# Interface mutations in an antibody Fv against a Microbacterium helix-turn-helix protein

Target, a helix-turn-helix domain protein from Microbacterium (possibly a single domain of it): MTITATGEHALLTIDEVATELRRTPASVRWLIQDGQLKSGKLGGRRLIRRSDLNAWIEAAFAEAG

Starting Fv, heavy and light variable domains: VH: QVQLVQSGAEVKKPGSSVKVSCKASGGSLSENVISWVRQAPGQGLEWMGWILSSESQTNYAQKFQGRVIITADESSNTAYMELNSLKSEDTAVYYCAKDPGEKDSRGGTLLNFAFDIWGQGTMVTVSS VL: DIVLTQTPLSLPVSLGDQASISCRSSQSLLHYFGETFLHWYLQKPGQSPKLLIYKVSNRFSGVPDRFSGSGSGTDFTLKISRVEAEDLGVYFCSQDTYTPQITFGAGTKLELK

Predicted complex (target, then binder):
Amino acid sequence: MTITATGEHALLTIDEVATELRRTPASVRWLIQDGQLKSGKLGGRRLIRRSDLNAWIEAAFAEAG
Amino acid sequence: QVQLVQSGAEVKKPGSSVKVSCKASGGSLSENVISWVRQAPGQGLEWMGWILSSESQTNYAQKFQGRVIITADESSNTAYMELNSLKSEDTAVYYCAKDPGEKDSRGGTLLNFAFDIWGQGTMVTVSS
Amino acid sequence: DIVLTQTPLSLPVSLGDQASISCRSSQSLLHYFGETFLHWYLQKPGQSPKLLIYKVSNRFSGVPDRFSGSGSGTDFTLKISRVEAEDLGVYFCSQDTYTPQITFGAGTKLELK
């Protein structure tokens, strides 16, 4: 496996986020709808900033349970 | 309890195609990943690809990319695997298997490929 | 691709023996969520594989407590404390650390001496 270093402003599709989080695309869309994961539209595509994904991941690891 | 029942054994000539079905009962396949795994005689297990039909999402192992087509028909609760351009080395038992549909502590569905339910297997023999 | 190497390929035993099967990964299976997606299956002659252990050490429903899994990183072990006749067959490990790709070990045949 190659670890790819990307900037905080790198943009990910829902499918790419789902793969990285080991979730279905439906569950990622639910996180967005629920307000847990910030996203935006660019050129008619829903995208997630790497920095927002990292913040969500960090919040998950900070929780006691 | 979900069960996966596969179509019967097939004998094929080299260069032809085979399409194996995998019908789920006791539950819907739409929100589960259905994987296809094969096993040549006396050999180990080899993952071919999977489908998540509710998202129309498929993924194939690189070895089979371009030869395998995995589909699903939600109305019949059946997944299919089609393997084209058959060779003698494609002689194997073909299995379908499903993921458990695990959820994390935040209620999100996890992808976990610890296949808890397997079909009975379909023997495909490729000989001239 | 992540390669899983199982040892031994054949493990002859007497009933009542302890058995130990190794699965070694070509790279660490630690996911950044802290989970390890390494699983074990038993395939008896003429049957489909059956899930035994998921995520390293969790016994699947109905699996006897004589089966246990352990390990981390690259080295994983399945142990059977007292082999019974129904435990004979081929054991496979599998991993799905970086979806969508899934790989299996080549198998370890547990057989009577």

The structures here are modeled, and every effect on binding is a prediction drawn from them rather than a measurement. Residues are numbered sequentially along each chain, not by an antibody scheme.

The site centers on a short target loop, Arg22, Arg23 and Thr24, and its neighboring helices. In the starting design, heavy CDR3 runs along this loop, pairing with its backbone and forming a salt bridge to Arg23, while light CDR1 and CDR3 gather around Arg22. Heavy CDR2 meets target Thr24, Pro25, Ala26 and Arg29. Light CDR1 also covers a hydrophobic patch of target Leu21, Ile57 and Phe61.

## 1. Heavy Leu110 to Lys, light His31 to Asn

Heavy Leu110 only grazes target Leu21 and Arg22, and light His31 rests against Arg22. With Lys and Asn in their places, the Fv is predicted to bind more weakly, so the starting Fv remains the working design. The variant cannot be placed reliably on the target. An added positive charge near two target arginines may be unfavorable, as may the loss of the His ring.

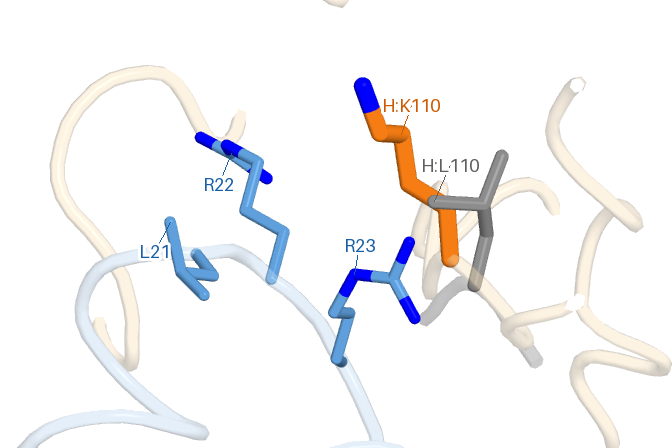
Heavy Leu110 to Lys beside target Leu21, Arg22 and Arg23, with the old side chain in gray, the new one in orange and target residues in blue. Only one of the repeated predictions is pictured each time, with dashes for its possible hydrogen bonds; some don't hold up in repeat predictions, and the text doesn't count them.

## 2. Heavy Asp104 to Gln, light Phe37 to Leu

Heavy Asp104 forms the salt bridge to target Arg23, and light Phe37 lies against target Arg22. The variant is expected to be a weaker binder and is set aside. Its contacts are uncertain, but neutral Gln cannot keep an ion pair, and Leu lacks the aromatic face that can favor an arginine. Either change could contribute.

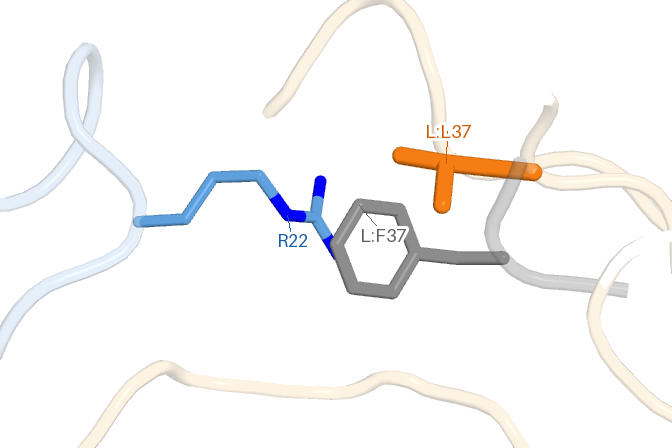
Light Phe37 to Leu, with target Arg22.

## 3. Heavy Leu111 to Asn, light Thr97 to Asp

Both original residues hydrogen-bond to target Arg22 through their backbones, and heavy Leu111 also nestles against Arg22 and Arg23. Weaker binding is predicted for the pair, and neither mutation is kept. No dependable pose emerges. Backbone bonds need no particular side chain, so lost nonpolar packing or altered loop shape is a plausible cause.

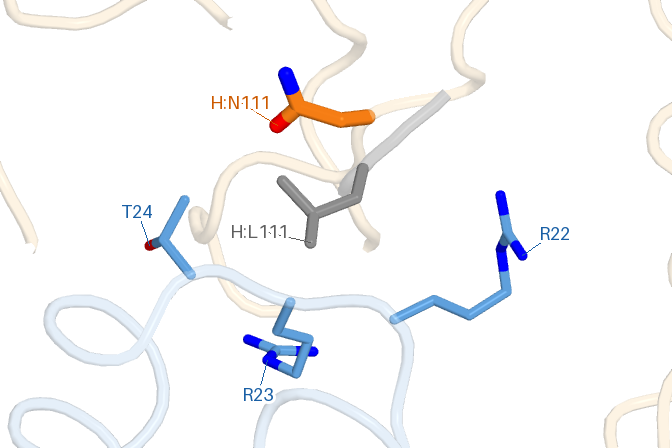
Heavy Leu111 to Asn near target Arg22, Arg23 and Thr24, with the variant laid onto the earlier design's pose.

## 4. Heavy Asn112 to Ser, light Phe33 to Met

Heavy Asn112 has only marginal contact with target Arg22, whereas light Phe33 covers target Leu21, Ile57 and Phe61. This Fv is predicted to bind more weakly than the working design, which stands. Although its placement is unresolved, flexible Met may fill the hydrophobic patch less well than a rigid ring. A cost from Ser is also possible.

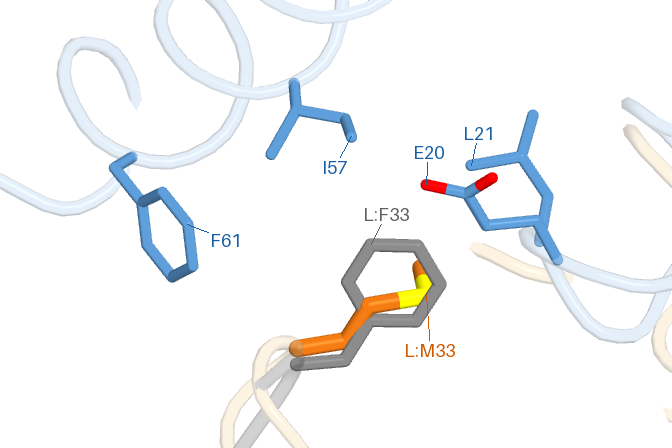
Light Phe33 to Met, with target Glu20, Leu21, Ile57 and Phe61.

## 5. Heavy Arg106 to Met, heavy Leu111 to Glu

Heavy Arg106 forms an ion pair with target Glu63, and heavy Leu111 sits against target Arg22 and Arg23. The mutations yield what is expected to be a weaker binder and are dropped. The modeling leaves the new contacts unclear. Glu might seem suited to two arginines, but this position may favor contact with their nonpolar stems. Met also gives up the charge that paired with target Glu63.

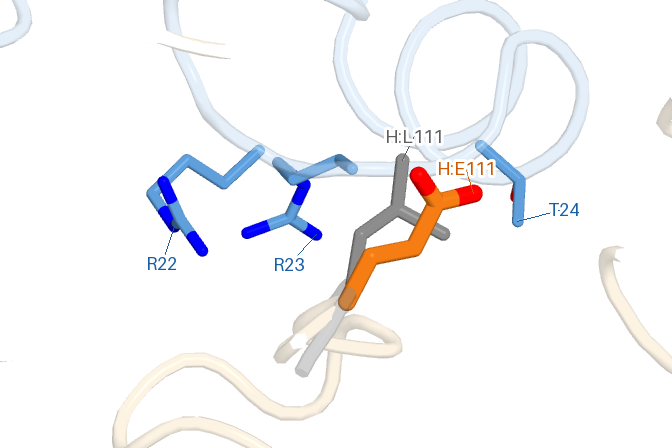
Heavy Leu111 to Glu, with target Arg22, Arg23 and Thr24.

## 6. Heavy Leu111 to Phe, light Phe33 to Ile

Heavy Leu111, on the target's arginine pair, and light Phe33, on its hydrophobic patch, both receive other nonpolar side chains. The resulting Fv is predicted to bind more weakly and is not carried forward. Without a trustworthy pose the reason is tentative, but shape appears to matter beyond hydrophobicity at one or both positions.

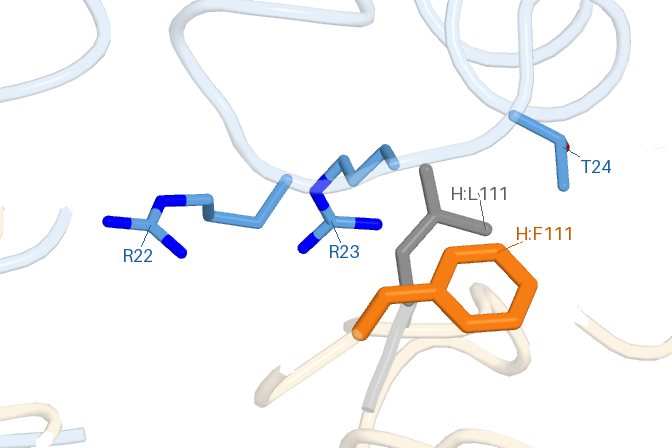
Heavy Leu111 to Phe, with target Arg22, Arg23 and Thr24.

## 7. Heavy Gly108 to Phe, light Phe37 to Ser

Heavy Gly108 scarcely reaches target Arg23 and Ser27, and light Phe37 leans on target Arg22. The variant is predicted to bind more tightly and becomes the working design.

Heavy Phe108 now lies against target Ala26, Ser27 and Trp30, and light Ser37 hydrogen-bonds to target Arg22. Heavy Glu55, Arg106 and Leu110 gain packing with target Thr24, Trp30 and Arg23, respectively. Heavy Leu111 loses a hydrogen bond to target Arg22 but keeps the backbone pairing. Covering helix surface beyond the reach of Gly probably helps, though the two mutations are not tested separately.

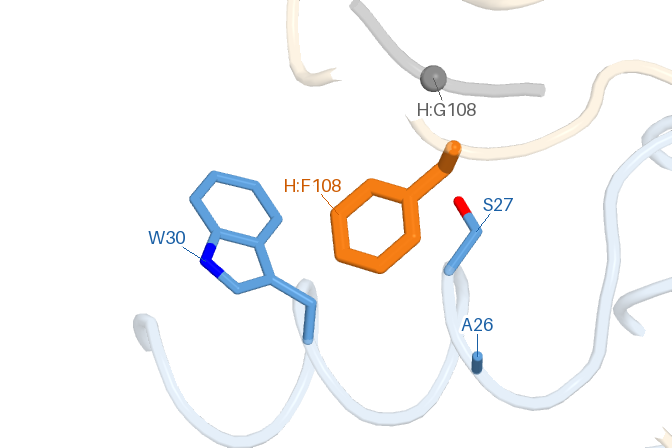
Heavy Gly108 to Phe near target Ala26, Ser27 and Trp30, with the old binder laid onto the new pose.

## 8. Heavy Leu111 to Gly, light Tyr32 to Lys

Heavy Leu111 still contacts both target loop arginines, while light Tyr32 hydrogen-bonds to target Glu20 and touches Ile57. A much weaker binder is expected from these mutations, and both are discarded. The bound arrangement is uncertain. Gly removes the side chain and may loosen the backbone that pairs with target Arg22, and Lys gives up the Tyr ring.

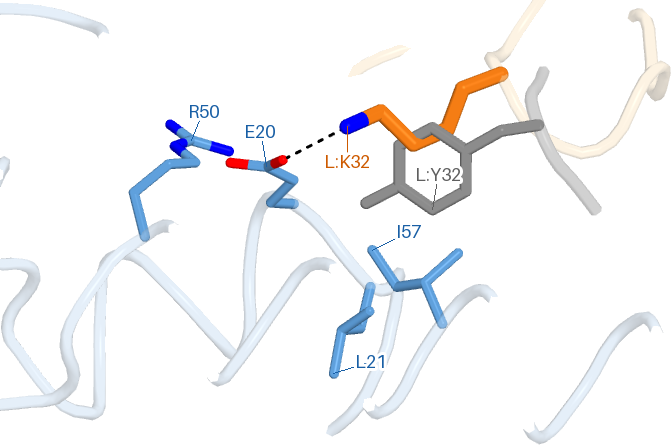
Light Tyr32 to Lys, with target Glu20, Leu21, Arg50 and Ile57.

## 9. Heavy Leu52 to Lys, light Tyr32 to His

Heavy Leu52 rests on target Thr24, and light Tyr32 engages target Glu20 and Ile57. This variant is predicted to bind more weakly, leaving the working design unchanged.

Light His32 keeps the Glu20 hydrogen bond and the Ile57 contact, but heavy Lys52 finds no lasting partner. The pose shifts, and heavy Glu55 loses its bonds to the target Ala26 backbone and Arg29. Hydrogen bonds gained from heavy Glu55 to target Thr24 and from heavy Leu111 to target Arg22 apparently do not compensate. Disruption around heavy CDR2 is a likely explanation.

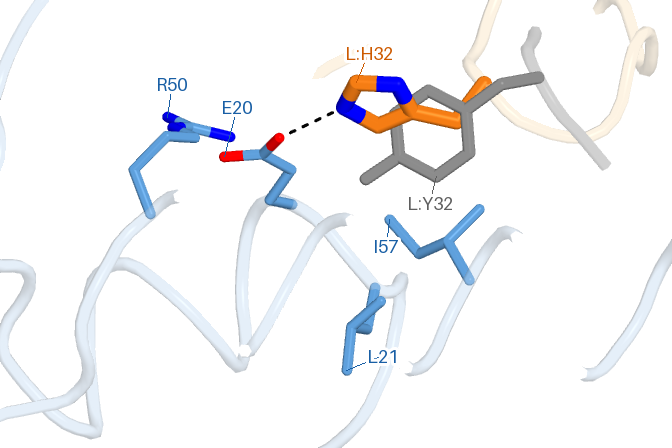
Light Tyr32 to His, with target Glu20, Leu21, Arg50 and Ile57.

## 10. Heavy Phe108 to Asn, heavy Leu110 to Ile

Heavy Phe108 covers target Ala26, Ser27 and Trp30, and heavy Leu110 contacts target Arg23. The mutated Fv is expected to be a weaker binder and is not retained. Its contacts cannot be assigned reliably. Small, polar Asn probably cannot replace a ring against Trp30, while beta-branched Ile may alter the loop.

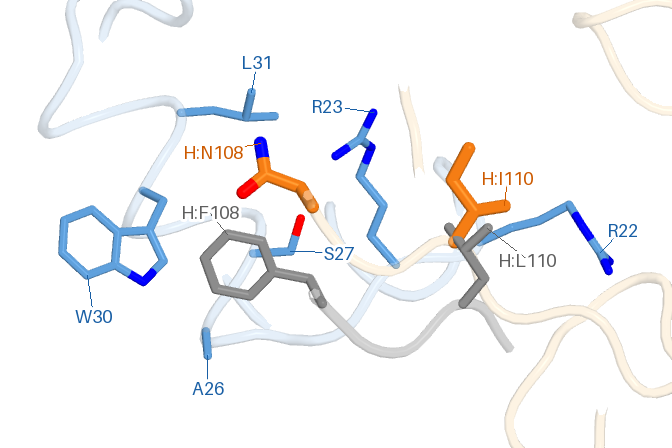
Heavy Phe108 to Asn and heavy Leu110 to Ile, with target Arg22, Arg23, Ala26, Ser27, Trp30 and Leu31.

## 11. Heavy Glu55 to Lys, heavy Asp104 to Tyr

Heavy Glu55 lies along target Thr24 to Ala26, hydrogen-bonds to the Ala26 backbone and forms a salt bridge with Arg29. Heavy Asp104 pairs with target Arg23. With both acids replaced, the Fv is predicted to bind far more weakly, and the working design stays. No clear pose is obtained, but neither salt bridge can survive, and Lys may repel Arg29.

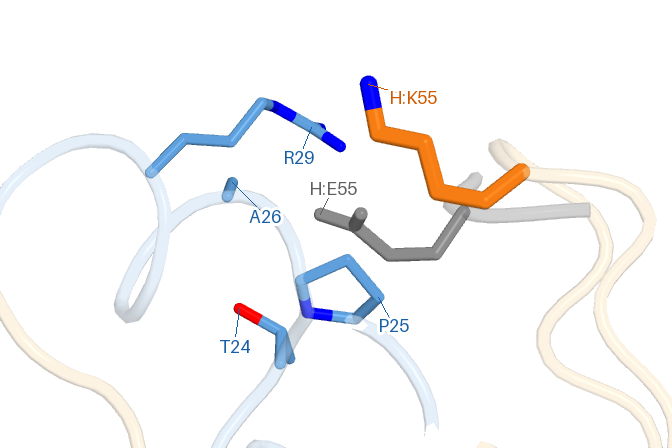
Heavy Glu55 to Lys near target Thr24, Pro25, Ala26 and Arg29, with the variant laid onto the earlier design's pose.

## 12. Heavy Arg106 to Ile, light Tyr32 to Pro

Heavy Arg106 lies against target Trp30, and light Tyr32 contacts target Glu20 and Ile57. The prediction is for weaker binding, so neither mutation is adopted. The geometry is unresolved. Ile may be too short to reach Trp30, and Pro lacks a hydrogen-bonding side chain and may distort light CDR1.

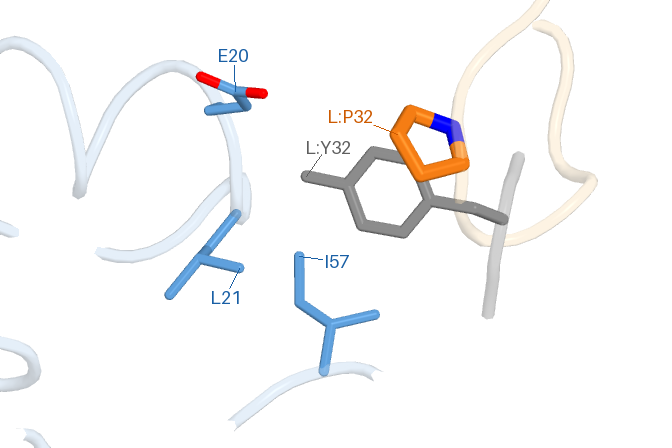
Light Tyr32 to Pro, with target Glu20, Leu21 and Ile57.

## 13. Heavy Gln57 to Leu, light Ser37 to Phe

Heavy Gln57 hydrogen-bonds to target Thr19 and touches Pro25. Light Ser37, which here reverts to the starting Phe, hydrogen-bonds to target Arg22. The variant is expected to be a much stronger binder and becomes the working design.

Heavy Leu57 fits against target Asp15 and Pro25, light Phe37 again rests on target Arg22, and heavy Trp50 gains contact with target Thr19. Heavy Leu110 loses its packing with target Arg23, and light His31 its bond to the target Glu20 backbone. Nonpolar packing may be worth more here than hydrogen bonds that compete with water. The reversion suggests that Ser37 was not needed for the gain in trial 7, although each mutation's share remains unknown.

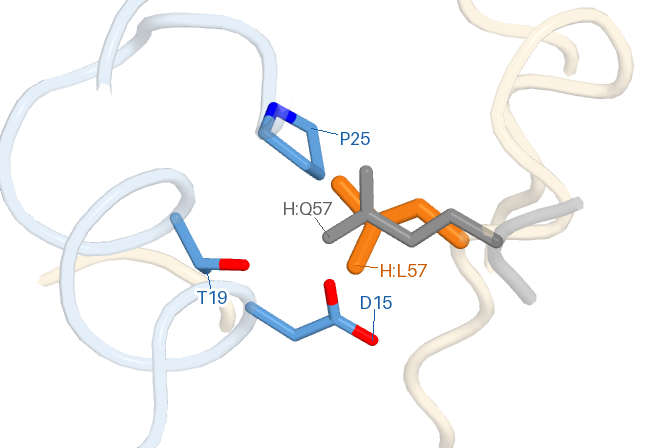
Heavy Gln57 to Leu, with target Asp15, Thr19 and Pro25.

## 14. Heavy Phe113 to Gln, light Thr97 to Glu

Heavy Phe113 just brushes target Arg22, to which light Thr97 makes a backbone hydrogen bond. This Fv is predicted to bind much more weakly and is set aside. It has no reliable pose, and the old contacts do not explain so large a loss. One or both side chains may support the loops around Arg22.

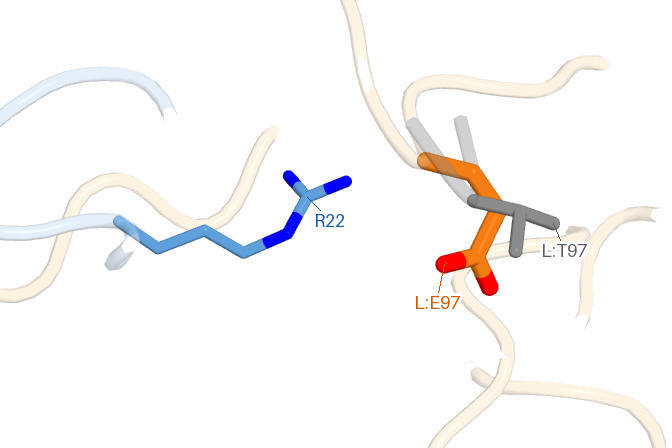
Light Thr97 to Glu, with target Arg22.

## 15. Heavy Ala114 to Tyr, light Tyr32 to Arg

Heavy Ala114 has no persistent target contact, and light Tyr32 now just rests on target Ile57. Tighter binding is predicted, and both mutations enter the working design.

Light Arg32 keeps the Ile57 contact, hydrogen-bonds to target Asn54 and forms a salt bridge with Glu58, despite the like charge of nearby target Arg50. Heavy Leu110 and light Phe33 regain packing with target Arg23 and Ile57, respectively, while heavy Glu55 loses packing with target Thr24 and Ala26. The reach and guanidinium group of Arg plausibly suit this helix. Lys in trial 8 is no clean comparison, because it came with heavy Gly111. Heavy Tyr114 has no stable target contact either, but could act indirectly.

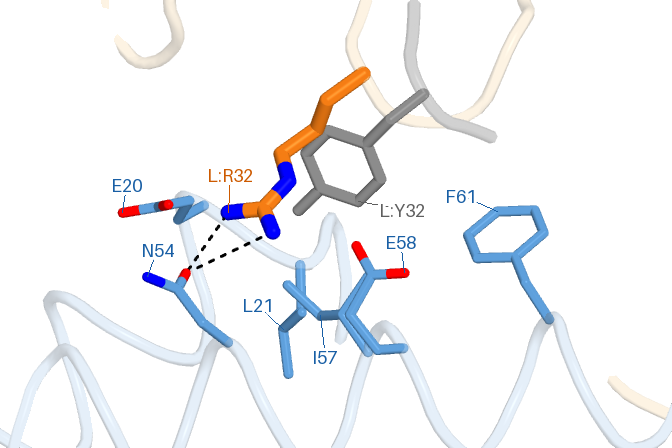
Light Tyr32 to Arg, with target Glu20, Leu21, Asn54, Ile57, Glu58 and Phe61.

## 16. Heavy Leu57 to Ile, light Thr97 to Gln

Heavy Leu57 contacts target Asp15 and Pro25, and the light Thr97 backbone bonds to target Arg22. The variant is expected to be a far weaker binder and is not kept.

Both new residues preserve those contacts. Elsewhere, heavy Leu52 and Leu110 lose packing with target Thr24 and Arg23, respectively, and light Arg32 is no longer close to target Arg50. These changes do not readily account for the size of the drop.

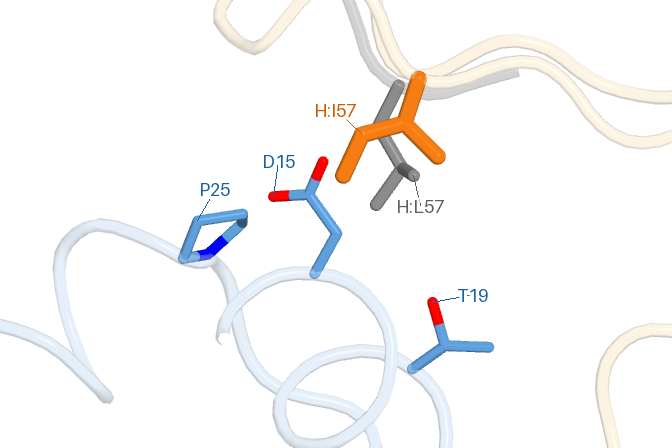
Heavy Leu57 to Ile, with target Asp15, Thr19 and Pro25.

## Final design and target preferences

The best design overall is the working design from trial 15: VH: QVQLVQSGAEVKKPGSSVKVSCKASGGSLSENVISWVRQAPGQGLEWMGWILSSESLTNYAQKFQGRVIITADESSNTAYMELNSLKSEDTAVYYCAKDPGEKDSRGFTLLNFYFDIWGQGTMVTVSS VL: DIVLTQTPLSLPVSLGDQASISCRSSQSLLHRFGETFLHWYLQKPGQSPKLLIYKVSNRFSGVPDRFSGSGSGTDFTLKISRVEAEDLGVYFCSQDTYTPQITFGAGTKLELK

It carries heavy Gln57 to Leu, Gly108 to Phe and Ala114 to Tyr, plus light Tyr32 to Arg. It is predicted to bind far more tightly than the starting Fv, with moderate confidence in the modeled interface.

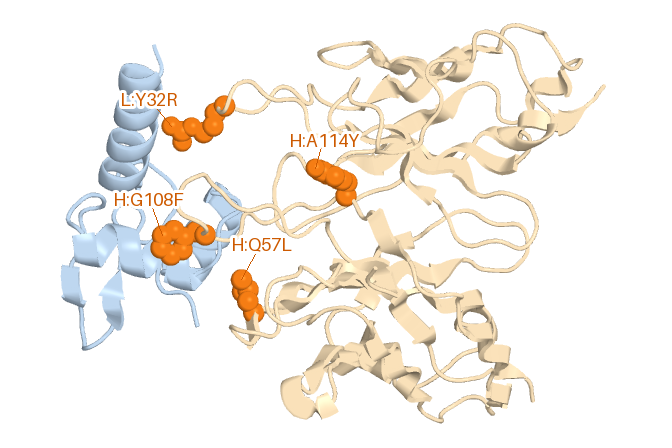
The whole final complex, with the target in pale blue, the binder in pale orange and side chains that differ from the start as orange spheres.

Because every trial pairs two mutations, preferences at single positions are inferences. At the center, the predictions favor enclosing target Arg22 with Leu at heavy 111, an aromatic ring at light 37, an acid at light 96 and the backbone of light Thr97. They also favor acids at heavy 104 and 55, facing target Arg23 and Arg29.

Around that center, they favor well-fitted nonpolar side chains: heavy Leu52 on target Thr24, heavy Leu57 on target Pro25, heavy Phe108 on target Trp30, and light Phe33 on target Leu21, Ile57 and Phe61. Long Arg side chains appear to suit heavy 106, against target Trp30, and light 32, reaching target Asn54 and Glu58. Heavy Trp50 and light Thr99 and Pro100 cover target Thr19, though none is varied.

The predictions disfavor removing the heavy-chain acids or placing Lys at heavy 52, 55 or 110. Every variant replacing heavy Leu111 or light Thr97 is also expected to bind more weakly, even those that add an acid near target Arg22. There, the predictions favor preserving side-chain shape and loop geometry over adding complementary charge.